# Interface mutations in a nanobody against a DUF1893 domain-containing protein

## Target surface and starting design

The binder covers a surface where a helix lies beside an exposed β-strand on the DUF1893 domain-containing protein from Atopobiaceae. The helix presents mostly aliphatic side chains, while the strand offers backbone hydrogen-bonding groups and is flanked by loops carrying glutamates. The binder is a nanobody (VHH). All structures and binding effects described here come from computation rather than measurement.

Target sequence: MSPCCSMTSSAADLDLARALLIANKDATCVAVRGEEIHVITESGVKPLLKMVMDGHSLKGFSVADKVVGKAPALLYAVLGPNAVFSPVMSWTGRAVLLAAGIATSYDQLVPHIQNRAKTGQCPMDASVQGVFDPYEAVGVLESRAAQMDISL

Starting nanobody: EVQLVESGGGLVQPGGSLRLSCAASGFTSSSYYEYWVRQAPGKGLEWVSEIDSDTSQAKYPQSVRGRFTISRDNAKNTLYLQMNSLRPEDTAVYYCAKLMELSSSPGTKIFRNVRGQGTLVTVSS

Numbering is sequential along each chain and follows no antibody scheme. Target residues are always labelled as such; all others belong to the binder.

In the starting model, CDR3 runs along the target strand. G107, K109, F111 and N113 form backbone hydrogen bonds with target T41, V39, I37 and E35, respectively, and R112 forms a salt bridge with target E35. Framework residues L45 and W47, with parts of all three CDRs, meet the helix and its flanks.

Each mutant is built on and compared with the baseline, the best design so far, which is initially the starting nanobody.

## L99→I and K109→S

The CDR3 mutations L99→I and K109→S are predicted to impair binding severely. In the baseline, L99 rests against target L20, and the K109 backbone pairs with target V39. The mutant cannot be placed reliably on the target, so its contacts are unknown. Branching closer to the backbone at 99 or a weaker strand former at 109 could each be responsible. Neither mutation is kept.

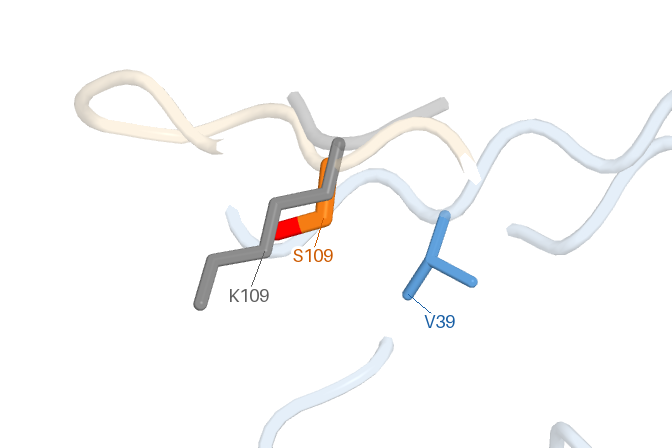
K109→S beside target V39, with the old side chain in gray, the new one in orange and the target in blue. These views use one predicted model apiece and draw its polar contacts as dashes; the description keeps to bonds found in a majority of the models.

## L99→T and R112→H

With L99→T and R112→H in CDR3, the nanobody is predicted to bind far worse. No dependable bound model emerges. Threonine is shorter and more polar than the leucine that touches target L20, and a mostly neutral histidine is a poor substitute for arginine opposite target E35. Either change could explain the result, and the baseline stands.

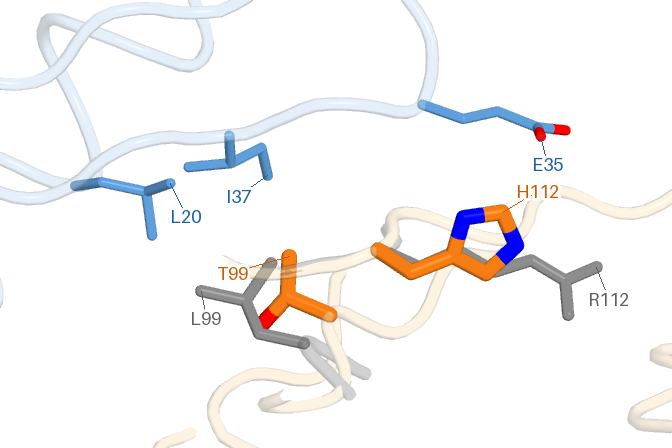
L99→T and R112→H with target L20, E35 and I37.

## Y32→H and F111→I

Combining Y32→H in CDR1 with F111→I in CDR3 gives a poorer predicted binder. Position 32 has no consistent target contact in either form. I111 retains the backbone bond to target I37 but leans on that residue, whereas phenylalanine lies against target V39. Y33 also gains a contact with target A23. Losing aromatic cover over the valine may be costly, although an indirect effect of H32 is possible. The mutant is set aside.

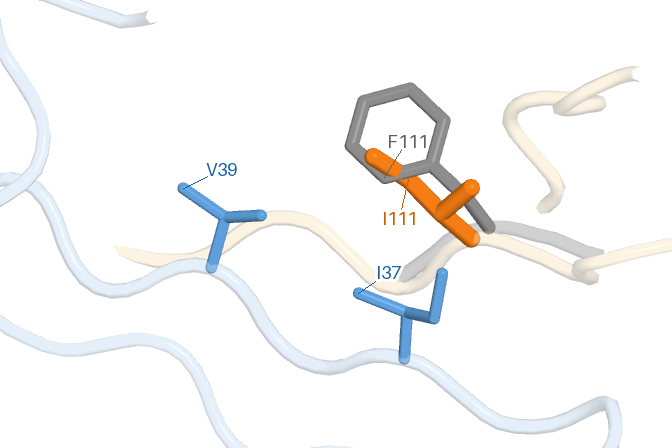
F111→I with target I37 and V39.

## I110→E and F111→S

Predicted affinity decreases sharply with the adjacent CDR3 mutations I110→E and F111→S. The original side chains sit against target H38 and V39, respectively, while the mutant's position on the target is uncertain. Two polar replacements plausibly remove the nonpolar packing that supports the paired strands. Both are discarded.

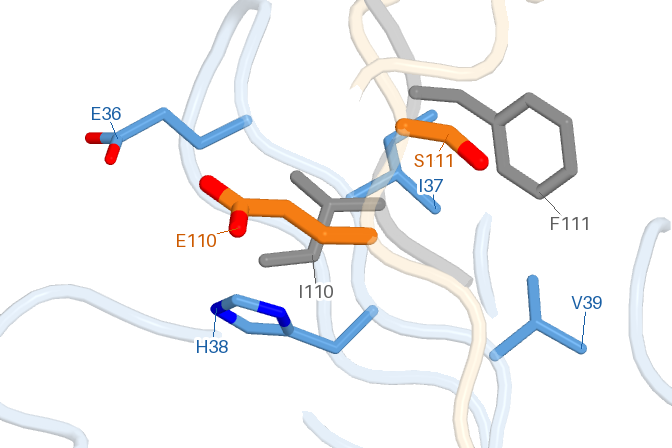
I110→E and F111→S along target E36, I37, H38 and V39.

## S105→T and N113→I

The CDR3 mutations S105→T and N113→I are predicted to improve binding greatly. Neither serine nor threonine at 105 steadily engages the target. I113 preserves the asparagine's backbone bond to target E35 and its packing against target E35 and I37, and it also reaches target L16. Along the helix, Y35 shifts from target L16 to target L20, L45 picks up target L16, and W47 loses target A19.

Isoleucine probably suits the nonpolar space between helix and strand better than an amide does, although its effect is not separated from that of T105. This mutant becomes the baseline.

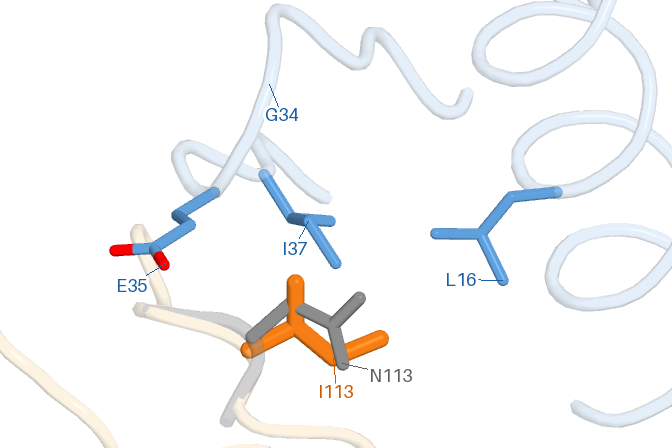
N113→I among target L16, G34, E35 and I37.

## E34→D and K109→E

The mutant carrying E34→D in CDR1 and K109→E in CDR3 is a much poorer predicted binder. In the baseline, E34 has no regular target partner, and K109 bonds to target V39 through its backbone. The mutant yields no trustworthy complex, so the contacts leave the loss unexplained. Charge reversal near an acidic surface, or altered support for the loop, might contribute. The baseline is unchanged.

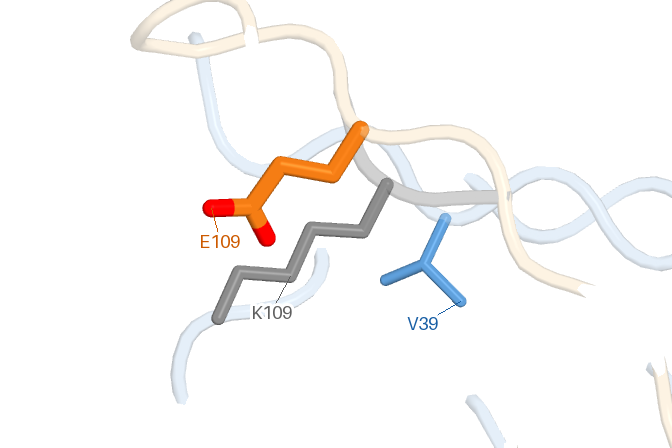
K109→E beside target V39.

## T108→R, F111→S and R112→K

Together, T108→R, F111→S and R112→K in CDR3 are predicted to impair binding strongly. T108 only grazes target V39 and I40, whereas R108 lies against target I40 and M51 and hydrogen-bonds to target H56. K112 maintains the salt bridge with target E35. S111, however, keeps only its backbone bond and no longer covers target V39. L45 also loses its backbone bond to target D15, and L99 leaves target L20.

The new arginine contacts apparently cannot offset the losses along the strand and helix. None of these mutations is retained.

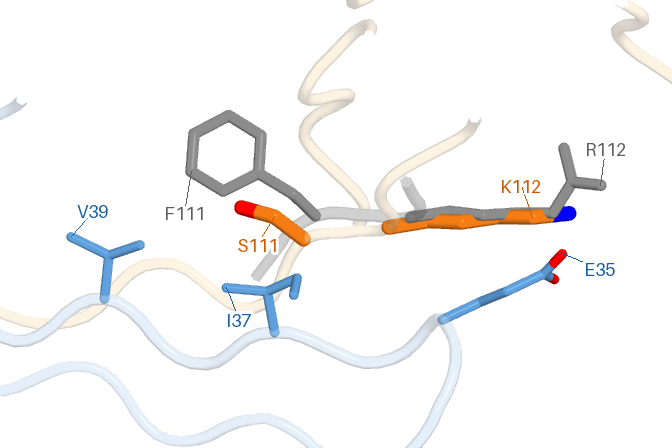
F111→S and R112→K with target E35, I37 and V39.

## D52→E, M100→F and E101→L

Predicted affinity increases with D52→E in CDR2 plus M100→F and E101→L in CDR3. None of these positions makes a persistent target contact before or after, and L99 loses its contact with target L20, so the interface offers no direct explanation. The new side chains may influence how CDR3 folds against the nanobody. All three join T105 and I113 in the baseline.

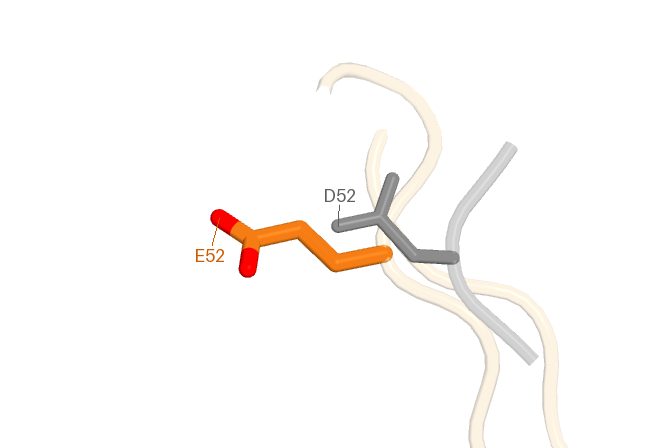
D52→E, with no target residue near enough to be drawn.

## Y33→R, G107→V and F111→L

Y33→R in CDR1, with G107→V and F111→L in CDR3, leaves predicted affinity essentially unchanged. R33 hydrogen-bonds to target N24, which Y33 only brushes in this baseline, and Y35 gains a bond to the same residue. V107 keeps the backbone bonds to target T41 and adds contact with target E42. L111 stays paired with the strand but packs against target I37 instead of target V39.

Gains elsewhere may balance a loss at 111, or leucine may simply be tolerated there. The baseline stays in place.

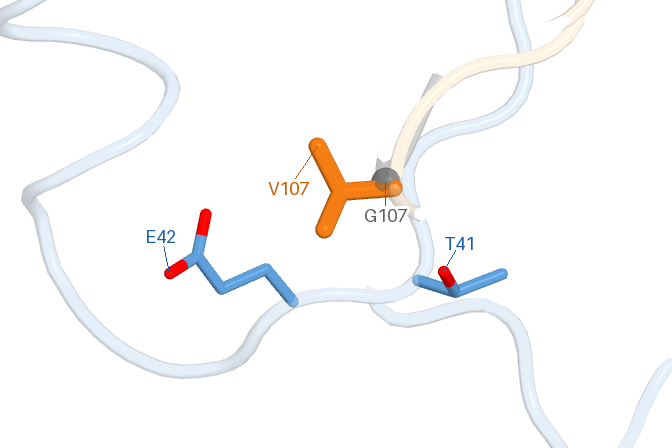
G107→V with target T41 and E42.

## G107→N, R112→V and I113→K

A nanobody with G107→N, R112→V and I113→K in CDR3 is predicted to bind much worse. Its bound arrangement is too uncertain to assign contacts, including the bonds from position 107 to target T41. Valine cannot form a salt bridge with target E35, and lysine would bring a charge to where I113 meets target L16 and I37. Both are plausible liabilities, and the mutant is dropped.

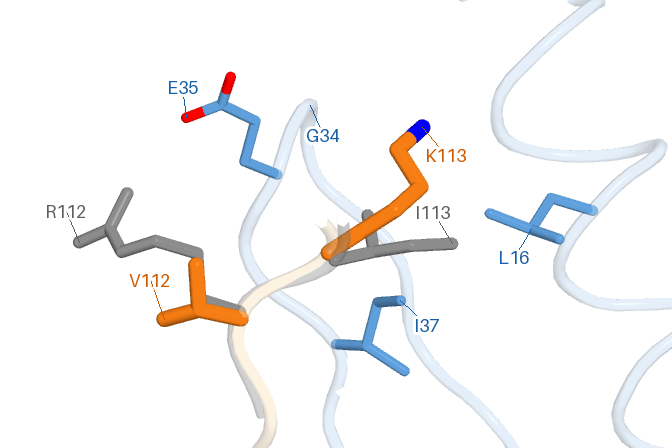
R112→V and I113→K with target L16, G34, E35 and I37.

## P106→K and I110→Y

The CDR3 pair P106→K and I110→Y is predicted to impair binding. P106 makes only glancing contact with target E42 and K50, whereas K106 puts a positive charge near target K46. Y110 rests on target H38, as isoleucine does. Charge repulsion and the loss of proline's rigidity are reasonable explanations, though the bulkier tyrosine may also matter. Neither mutation goes forward.

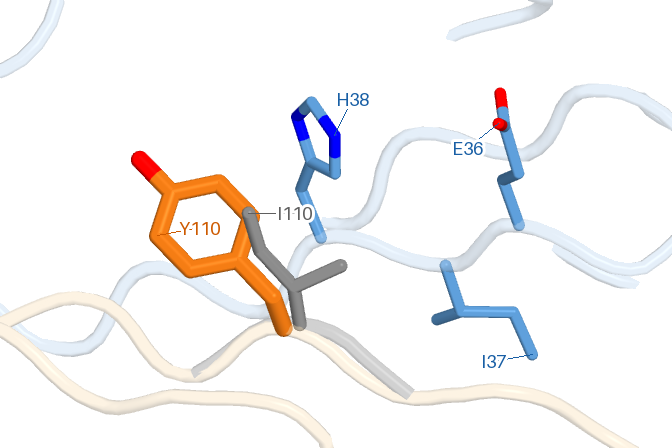
I110→Y with target E36, I37 and H38.

## L99→Y and R112→H

Introducing L99→Y and R112→H into CDR3 decreases predicted affinity substantially. L99 touches target I37 in this baseline, and tyrosine extends that contact to target L20. H112 still lies against target E35, but the salt bridge is gone. The missing charge pair is a likely cost, and a hydroxyl among aliphatic side chains may add to it. The baseline is retained.

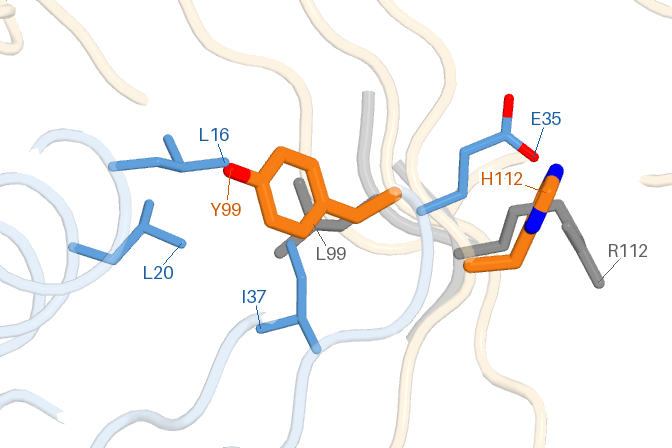
L99→Y and R112→H with target L16, L20, E35 and I37.

## Y35→F and I110→V

With Y35→F in CDR1 and I110→V in CDR3, the design is predicted to bind worse. F35 keeps the tyrosine's contact with target L20 and adds target L16, while V110 still meets target H38. These contacts do not account for the decline, which could reflect the missing hydroxyl at 35 or the smaller side chain at 110. Both mutations are left out.

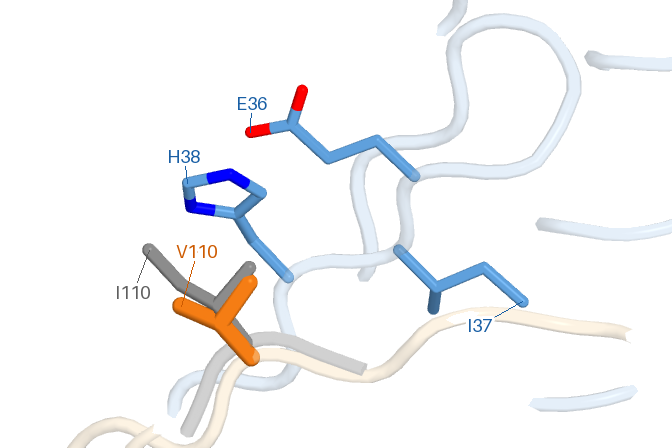
I110→V with target E36, I37 and H38.

## Y35→F and R112→L

Pairing Y35→F with R112→L in CDR3 produces a far poorer predicted binder. F35 again touches target L16 and L20. L112 lies against target E35 with no charge to complement it, and L99 loses target I37. Because the preceding mutant shares F35 and suffers less, R112→L appears more costly than I110→V, consistent with an important salt bridge. The baseline remains as it is.

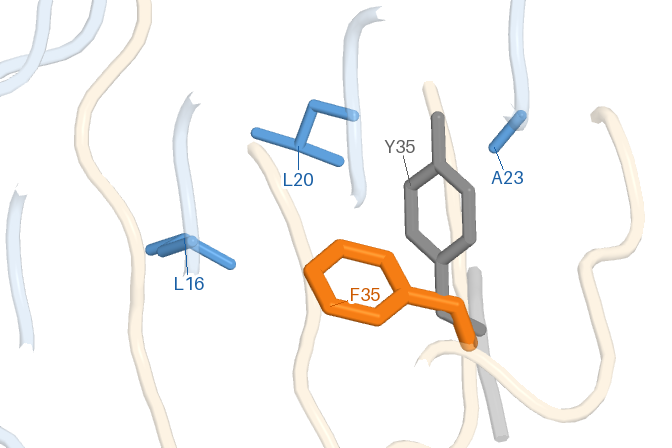
Y35→F with target L16, L20 and A23.

## L99→F and I113→V

Predicted affinity decreases when CDR3 carries L99→F and I113→V. F99 adds target L20 to the leucine's contact with target I37. V113 keeps its backbone bond and its packing against target E35 and I37, but falls short of target L16. This supports the idea that reaching the helix from 113 is useful, although the ring at 99 may carry its own penalty. The mutant is not adopted.

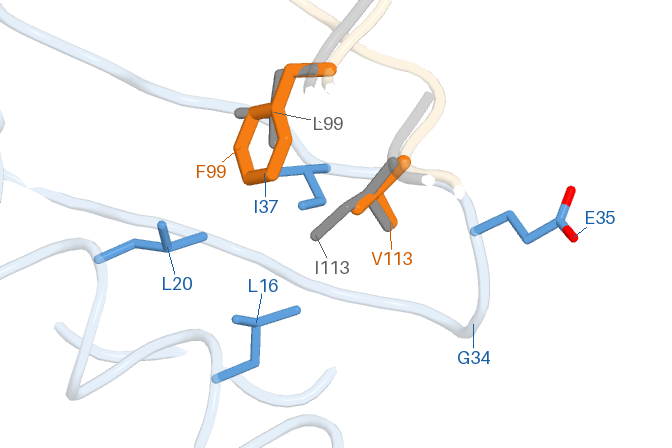
L99→F and I113→V with target L16, L20, G34, E35 and I37.

## The resulting design

The best design overall carries D52→E, M100→F, E101→L, S105→T and N113→I. It is predicted to bind far better than the starting nanobody, and its interface is modelled with confidence.

Final nanobody: EVQLVESGGGLVQPGGSLRLSCAASGFTSSSYYEYWVRQAPGKGLEWVSEIESDTSQAKYPQSVRGRFTISRDNAKNTLYLQMNSLRPEDTAVYYCAKLFLLSSTPGTKIFRIVRGQGTLVTVSS

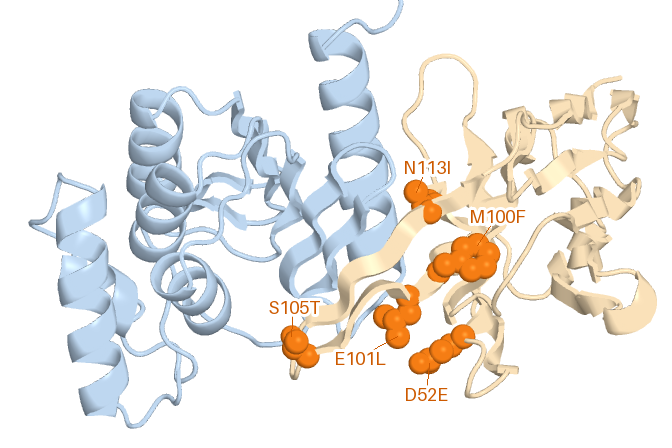
The whole final complex, with the target in pale blue, the binder in pale orange and the side chains that differ from the start as orange spheres.

## What the predictions favor for this target

The predictions favor a CDR3 that pairs with the exposed target strand through the backbones of positions 107, 109, 111 and 113. Side-chain preferences are inferred, because every mutant combines mutations. Position 113 appears to need an aliphatic residue long enough to span target L16 and I37. Position 112 favors a positive charge facing target E35, and 111 a large hydrophobic residue, with phenylalanine covering target V39 and leucine possibly tolerated. Isoleucine suits 110, against target H38, and leucine suits 99, against target I37. On the helix, Y35, L45 and W47 supply aromatic and aliphatic cover for target L16, L20, I22 and A23.

The predictions disfavor combinations that put polar residues at 110 and 111, remove the charge at 112, shorten or charge 113, replace K109, or bring a lysine near target K46. Extra contacts alone are a weak guide: mutants with larger residues at 99 or 108 touch new parts of the target, yet are predicted to bind worse when the salt bridge or existing nonpolar packing is also lost.